# Side-chain recognition between a minibinder and a DUF1934 protein

The target was a DUF1934 domain-containing protein from an Oscillospiraceae bacterium, possibly a single domain of it: MKDNAIISLKTLQNIEGESEVNEIELKTKGTFAQKNGKFYIIYEESELTGFEDTTTTIKVTDDMVSMTRSGKFNSRMVFKCGQKRLCSYETPYGVIPVAVNPTRLESKLSEDGGQVNIEYTLDIDNSEYLRNRLNLTVEKTVG

The starting binder was a helical miniprotein of 84 residues: SERERIARLFAKYGVMKPGGGEIARAFGRVVDELMRERPNAARMLRALDRMERRYGSEFDRHAREIHDALRSYAERAAVERAAN

The two are predicted to dock like this:
Amino acid sequence: MKDNAIISLKTLQNIEGESEVNEIELKTKGTFAQKNGKFYIIYEESELTGFEDTTTTIKVTDDMVSMTRSGKFNSRMVFKCGQKRLCSYETPYGVIPVAVNPTRLESKLSEDGGQVNIEYTLDIDNSEYLRNRLNLTVEKTVG
Amino acid sequence: SERERIARLFAKYGVMKPGGGEIARAFGRVVDELMRERPNAARMLRALDRMERRYGSEFDRHAREIHDALRSYAERAAVERAAN
């Protein structure tokens, strides 16, 4: 599929016990599609994100968002409020179990793009606790 | 093993710091050396010294923990090699 959108992801991250807020930003070209009442956002990762040779697919429904990485690094993280879920997070240096607990999920997507906001906590290998606020923006470039 | 423990410590660091910066990439190269069949302790120590000079003031507690663990391993390996 040909790229038809600009995908922007911004994450604000707090590690438990620290006052500093980490900001992670990505802006890339990708594909935005709607099928059977669901939205799909697909883009290629790069060395700058640490996931070269990896495709990310974000699927958005009324009450769920999933982020799937496929290729060199594989993972699937599912966000559905009220459900704490385990994810096996594949990294270049090993697979880490991560518990994901979404506390807020808001989708304002239409056929023309829009925004998704997710607030969630992560428990990494039962040893580190984080709070994340993710904003995903989709701007179609065609049509 | 100690090598496996350190590699896992670095993997968790990567989950906490997605996107990898200069510090994460530098650690990655040292961890790659650590995981070889016969790690070169002198090469690891030189890389860790360069990291301390360039980035040491920017290390958070997780980066400091990894750096200390790698250095401790490499120093013990260097001593053991000299003793044999």

The site combined strands, loops and a short helical stretch of the target. Its nonpolar side chains included Tyr89, Ile96, Ile124 and Leu130 on strands and Phe51 and Tyr93 in loops; its acidic ones included Glu18, Asp125 and Glu128. The starting binder presented mainly helix 1, with additional contacts from a loop and helices 2 and 4.

Every structure and binding effect described here was predicted by computation, not measured. Each design was made from, and compared with, the parent sequence, meaning the best one found up to that point. All changes were in the binder.

## 1. Position 11

The change p.Ala11Met was strongly disfavored by the calculation. In the parent sequence, Ala11 of helix 1 rested against the target's Tyr93 and Ile96; with methionine, no reliable complex was obtained. The space there probably admitted a methyl group but little more. Ala11 was kept.

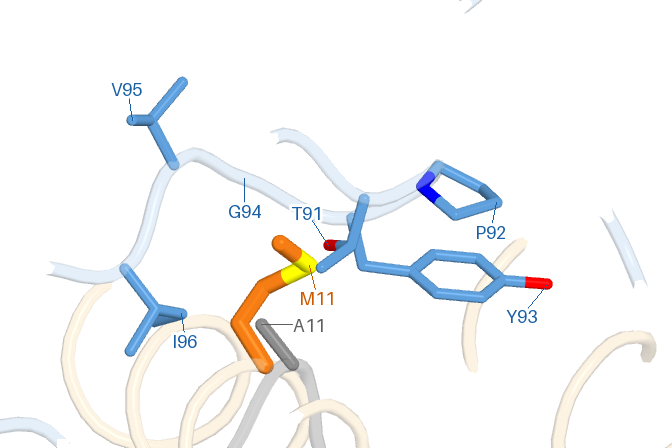
The change p.Ala11Met, overlaid on the parent pose near target Tyr93 and Ile96, with the old side chain gray, the new one orange and target residues blue. Throughout, dashed lines are the polar contacts of just the one model drawn; only those that persist from model to model count as bonds in the text.

## 2. Positions 8, 15, 20 and 61

With p.Arg8Lys, p.Val15Gln, p.Gly20Gln and p.Arg61Leu together, predicted affinity decreased sharply, and the design was discarded. Its binding mode was unresolved. Binder Val15 had lain among the target's Tyr89, Ile96 and Ile124, unpromising surroundings for a polar amide, and leucine could not replace the salt bridges from Arg61 to target Glu18 and Glu128. Either loss was a plausible cause, but no change was tested alone.

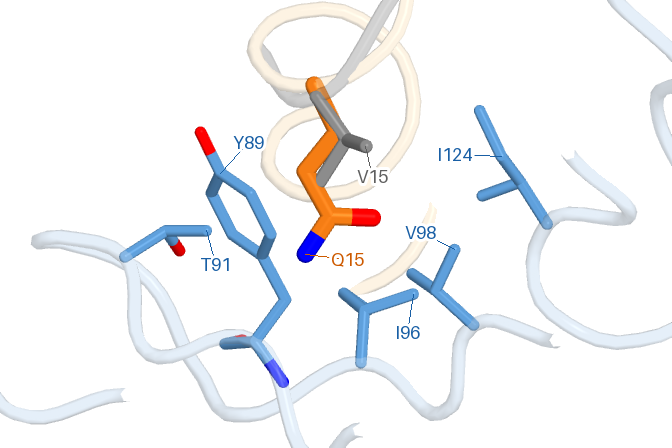
The change p.Val15Gln, overlaid on the parent pose beside target Tyr89, Ile96 and Ile124.

## 3. Position 14

Predicted affinity increased greatly with p.Gly14Ile. Gly14 in helix 1 had made no consistent contact, whereas isoleucine reached the target's Phe51, Thr91 and Tyr93. The branched hydrocarbon apparently filled vacant space beside the aromatic rings, and replacing a flexible glycine may also have steadied the helix. This design became the parent sequence.

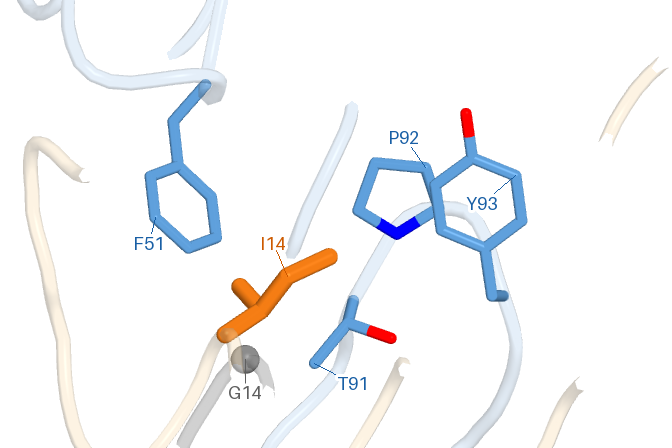
The change p.Gly14Ile among target Phe51, Thr91, Pro92 and Tyr93.

## 4. Position 11

The calculation heavily disfavored p.Ala11Gln. Glutamine still touched target Tyr93 and hydrogen-bonded to its backbone, but lost alanine's contact with Ile96. Binder Val15 also parted from target Ile96, and binder His62 from target Glu128. As with methionine, the longer side chain seemed too large for a close fit, and a hydrogen bond did not compensate. Alanine stayed.

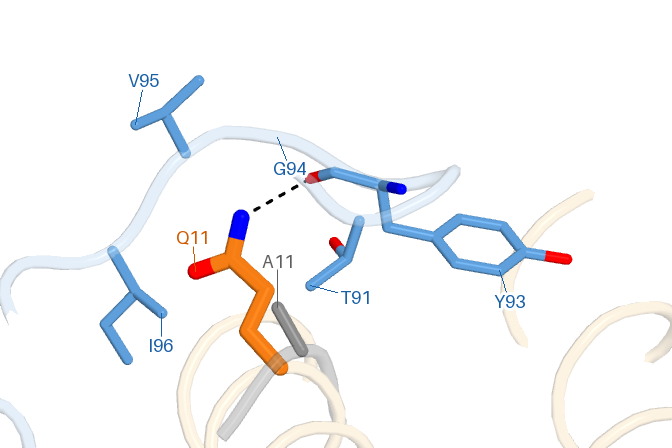
The change p.Ala11Gln beside target Tyr93, Gly94 and Ile96.

## 5. Position 32

The change p.Asp32Glu decreased predicted affinity and was not retained. From helix 2, Asp32 had lain against target Tyr93 and formed a hydrogen bond with it; glutamate only grazed that residue. Since the charge was unchanged, the extra methylene probably carried the carboxylate out of position.

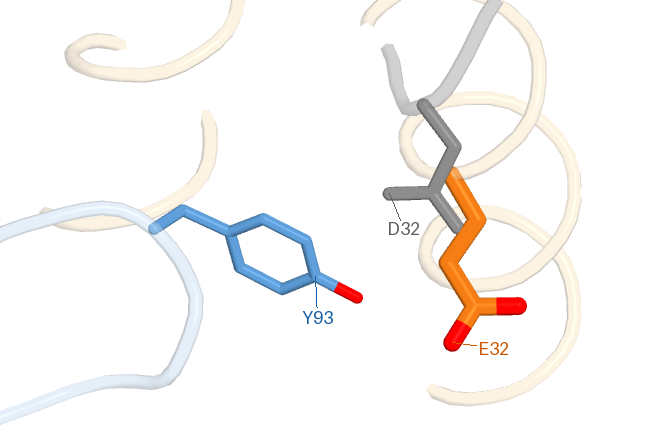
The change p.Asp32Glu near target Tyr93.

## 6. Position 19

Predicted affinity was essentially unchanged by p.Gly19Gln. This loop glycine had brushed the target's Leu48 and Thr49. Glutamine instead met Ile24 and Leu26, while binder Arg25 gained a hydrogen bond to the backbone of target Leu48. These additions brought no evident benefit, and the parent sequence stood.

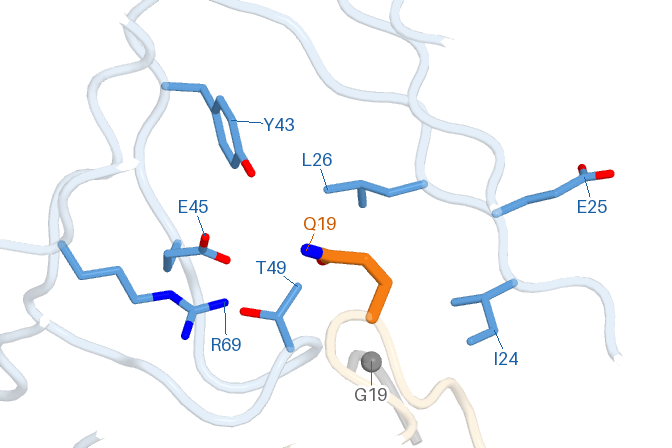
The change p.Gly19Gln with target Ile24, Leu26 and Thr49.

## 7. Positions 12, 17, 25 and 61

A design combining p.Lys12Asp, p.Lys17Tyr, p.Arg25Lys and p.Arg61Ala was strongly disfavored by the calculation and set aside. No dependable pose emerged. Binder Lys12 had run along the target's Ile96, Ile124 and Asp125 and hydrogen-bonded to Ser127. Aspartate offered less hydrocarbon and a charge likely to repel Asp125, while alanine removed the salt bridges of binder Arg61. Lys17 and Arg25 had been marginal contacts, but the individual effects could not be separated.

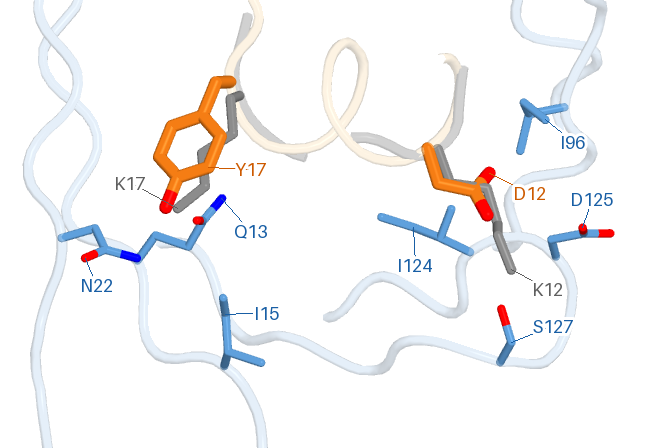
The changes p.Lys12Asp and p.Lys17Tyr, overlaid on the parent pose with target Gln13, Asn22, Ile124 and Asp125.

## 8. Positions 8, 12, 18 and 19

The set p.Arg8Met, p.Lys12Glu, p.Pro18Asp and p.Gly19Glu produced a large decrease in predicted affinity and was dropped. The binder could not be placed with confidence. Methionine could not reproduce the salt bridge from Arg8 to target Asp125, and Glu12 put negative charge near that same carboxylate. With the loop also made acidic, electrostatic mismatch was a reasonable, though unisolated, explanation.

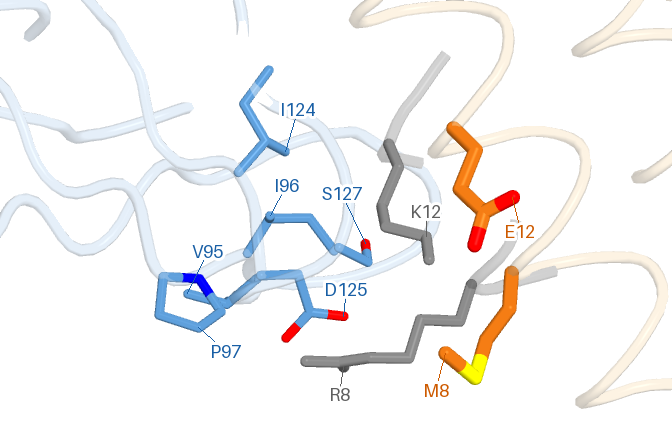
The changes p.Lys12Glu and p.Arg8Met, overlaid on the parent pose near target Ile96, Asp125 and Ser127.

## 9. Position 14

The calculation neither favored nor disfavored p.Ile14Met. Methionine preserved isoleucine's contacts with target Phe51, Thr91 and Tyr93 and extended to Gly50 and Pro92. The position appeared to reward nonpolar bulk without demanding one exact shape. Ile14 remained in the parent sequence.

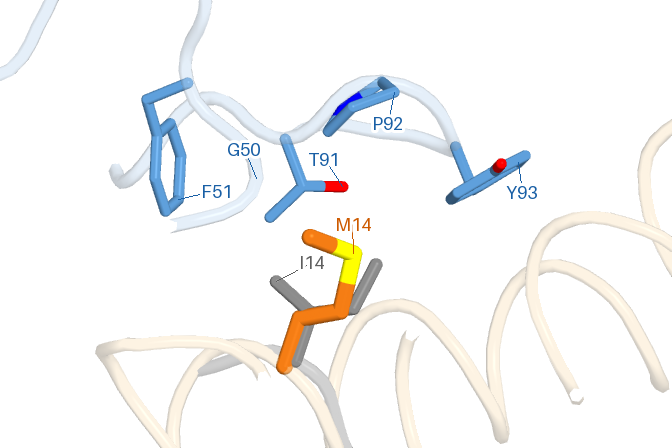
The change p.Ile14Met among target Gly50, Phe51, Thr91, Pro92 and Tyr93.

## 10. Position 10

Predicted affinity decreased steeply with p.Phe10Pro. Proline still touched target Tyr93, but the surrounding interface shifted. Binder Arg8 lost target Ile96, Val31 lost Tyr93, and Asp32 lost its hydrogen bond to Tyr93; new contacts from binder Ala24 and Arg25 did not make up the difference. Proline lacks the amide hydrogen needed within a helix and probably distorted helix 1. It was not adopted.

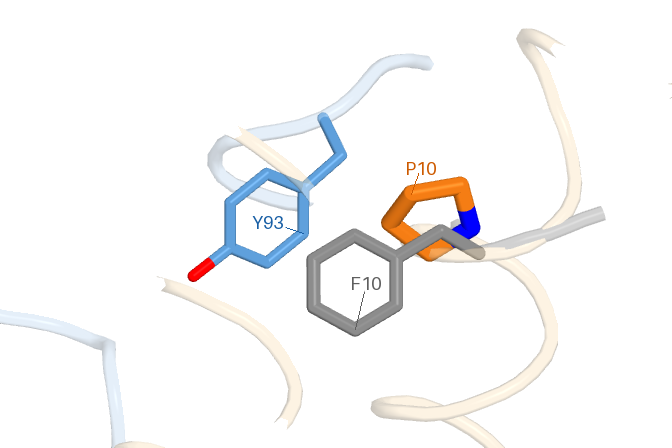
The change p.Phe10Pro next to target Tyr93.

## 11. Position 10

The change p.Phe10Glu left predicted affinity about the same. Glutamate, like phenylalanine, lay against target Tyr93. An aromatic ring was therefore dispensable here, supporting the inference that proline had acted through the backbone. The parent sequence kept Phe10.

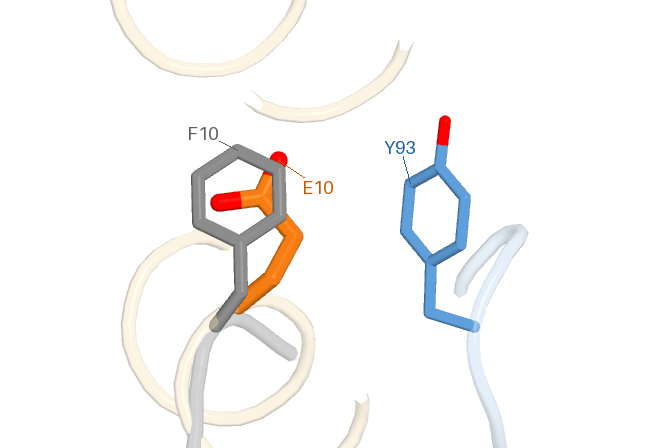
The change p.Phe10Glu next to target Tyr93.

## 12. Position 28

No appreciable shift in predicted affinity followed p.Gly28Ala. The backbone of Gly28, in helix 2, had hydrogen-bonded to target Tyr93, whereas alanine made a packing contact with it. The exchange appeared roughly even, and glycine was retained.

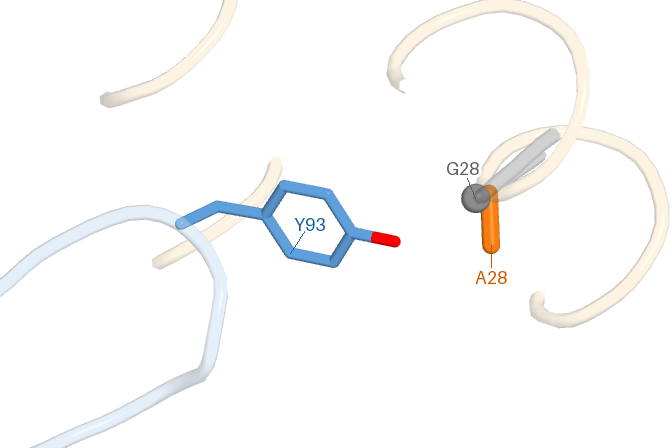
The change p.Gly28Ala beside target Tyr93.

## 13. Positions 8, 12, 16 and 25

Together, p.Arg8His, p.Lys12Arg, p.Met16Phe and p.Arg25His were heavily disfavored by the calculation. Binder His8 made a hydrogen bond to target Asp125 in place of a salt bridge. Arg12 formed a salt bridge there but lacked lysine's contacts with target Ile96 and Ile124. Phe16 added target Ile15 but lost the backbone hydrogen bond to Gln13, and His25 had no steady partner. Helix 1 may have seated less well, though no single change could be blamed. None was carried forward.

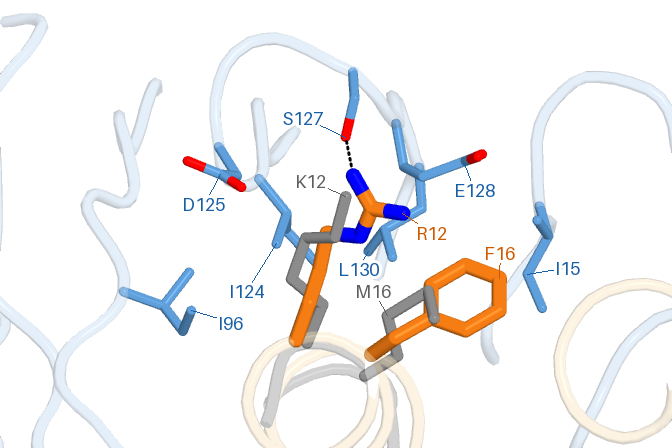
The changes p.Met16Phe and p.Lys12Arg with target Ile15, Ile124, Asp125 and Leu130.

## 14. Position 17

The calculation disfavored p.Lys17Gln, so lysine stayed. At the end of helix 1, Lys17 had only skimmed the target's Gln13, Ile15 and Asn22, and glutamine skimmed Ile24 instead. Such faint contacts did not explain the result, although losing positive charge near an acidic site may have mattered.

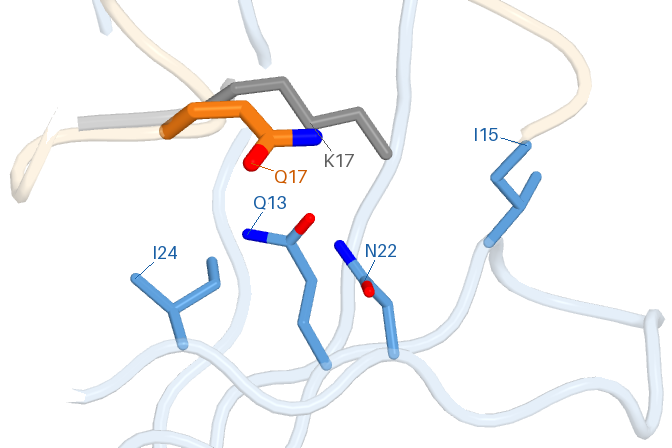
The change p.Lys17Gln near target Gln13, Ile15, Asn22 and Ile24.

## 15. Positions 10, 11, 16 and 32

Combining p.Phe10Ile, p.Ala11Leu, p.Met16Leu and p.Asp32Glu decreased predicted affinity severely, and the parent sequence was kept. No credible arrangement of the complex was found. Leucine again enlarged the binder position facing target Tyr93 and Ile96, and Glu32 had already been disfavored alone. Both were likely contributors, while the effects of Ile10 and Leu16 remained unknown.

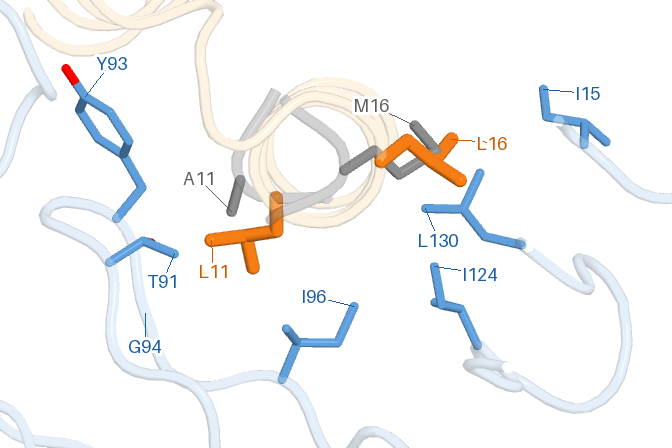
The changes p.Ala11Leu and p.Met16Leu with target Tyr93, Ile96, Ile124 and Leu130.

## 16. Position 7

The change p.Ala7Lys increased predicted affinity. Ala7 in helix 1 had scarcely reached target Tyr93, whereas lysine lay against it, presumably using its methylene chain. Binder Arg25 also gained a hydrogen bond to the backbone of target Leu48, although that bond had brought no evident gain in design 6. Fuller coverage of the tyrosine was the likelier explanation. This design became the parent sequence.

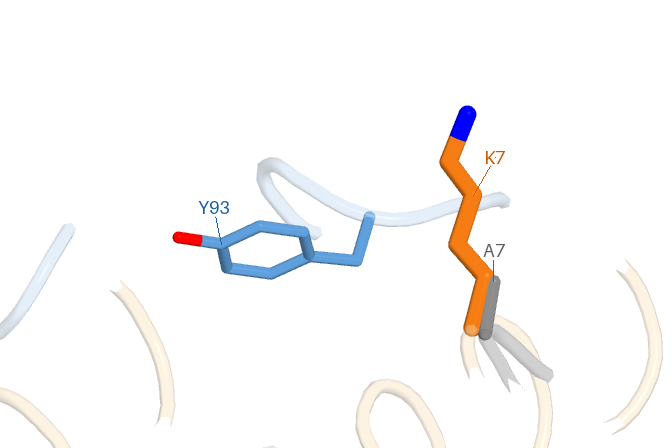
The change p.Ala7Lys beside target Tyr93.

## 17. Positions 9, 12, 18 and 68

The combination of p.Leu9Gln, p.Lys12Arg, p.Pro18Gly and p.Asp68Arg was favored by the calculation and became the parent sequence. Binder Arg12 kept lysine's contacts, this time including target Ile96 and Ile124, and added a salt bridge to Asp125. Gln9, Gly18 and Arg68 made no persistent target contact. Binder Ile14 lost target Phe51, and Arg25 lost its bond to target Leu48. The contacts did not establish the source of the gain; a more positive overall charge was one possibility.

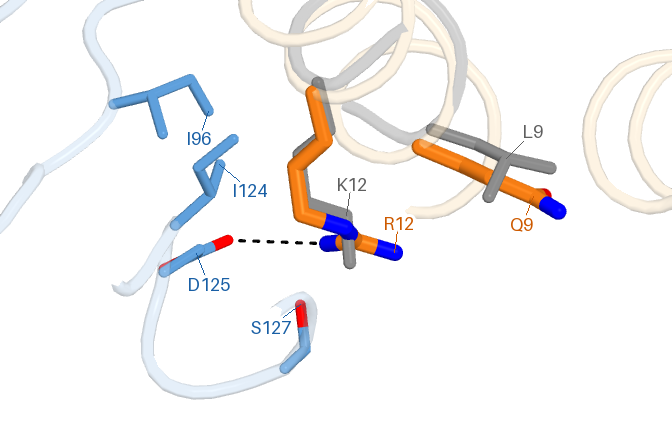
The changes p.Lys12Arg and p.Leu9Gln, with target Ile96, Ile124, Asp125 and Ser127.

## 18. Position 12

The reversion p.Arg12Lys made little difference to predicted affinity. In this background lysine reproduced arginine's contacts, including the salt bridge to target Asp125 and the hydrogen bond to Ser127. The preceding gain thus probably arose among the other changes, with either long basic residue serving here. Arg12 was retained.

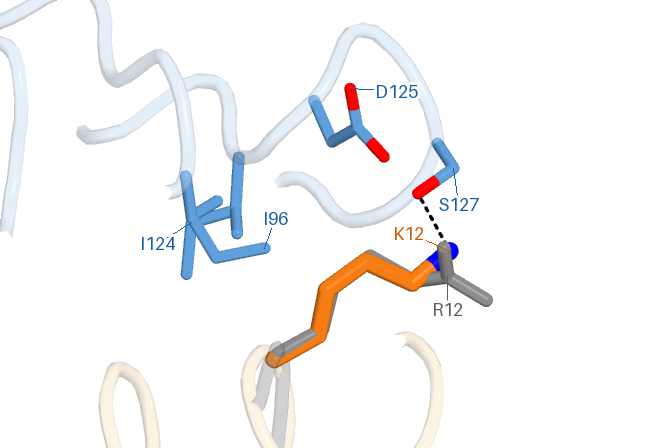
The change p.Arg12Lys among target Ile96, Ile124, Asp125 and Ser127.

## The resulting binder

Design 17 was the best overall, with a confidently modelled interface and a large increase in predicted affinity over the start. It carried p.Ala7Lys, p.Leu9Gln, p.Lys12Arg, p.Gly14Ile, p.Pro18Gly and p.Asp68Arg.

Its sequence was: SERERIKRQFARYIVMKGGGGEIARAFGRVVDELMRERPNAARMLRALDRMERRYGSEFDRHAREIHRALRSYAERAAVERAAN

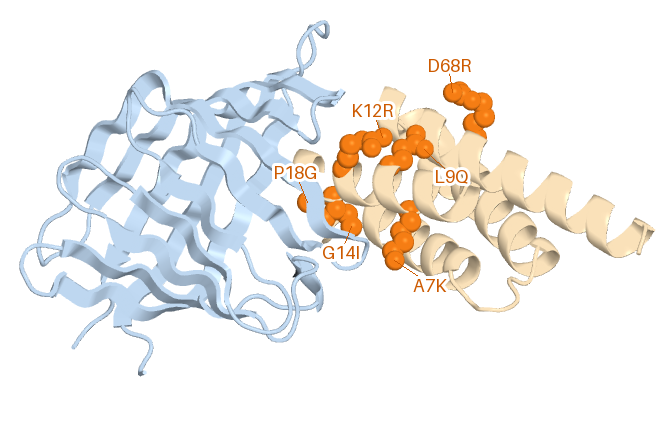
The whole final complex, with the target pale blue, the binder pale orange and side chains differing from the start as orange spheres.

## What the predictions favored

The predictions favored an unbroken helix 1 that, with helix 2, enclosed the target's Tyr93. Around that ring they preferred a long side chain such as lysine at binder position 7, small alanine at 11, nonpolar isoleucine or methionine at 14, and aspartate over glutamate at 32. Position 10 accepted phenylalanine or glutamate, and position 28 glycine or alanine.

Along the target's strands, the favored designs kept nonpolar binder Val15 against Tyr89, Ile96 and Ile124, and Met16 against Ile124 and Leu130. They paired binder Arg8 and arginine or lysine at 12 with target Asp125, and binder Arg61 with target Glu18. Evidence that positions 8, 15, 16 and 61 needed these residues was weaker, since they were changed only in combinations. Binder Lys17 was preferred to glutamine despite its slight contact.

The calculation argued against enlarging binder Ala11, placing proline at position 10 and, less conclusively, putting acidic residues at 12 or removing basic ones facing the target's carboxylates. Added contacts were no guarantee of higher predicted affinity: the clearest gain came from putting a nonpolar side chain into vacant space beside target Tyr93.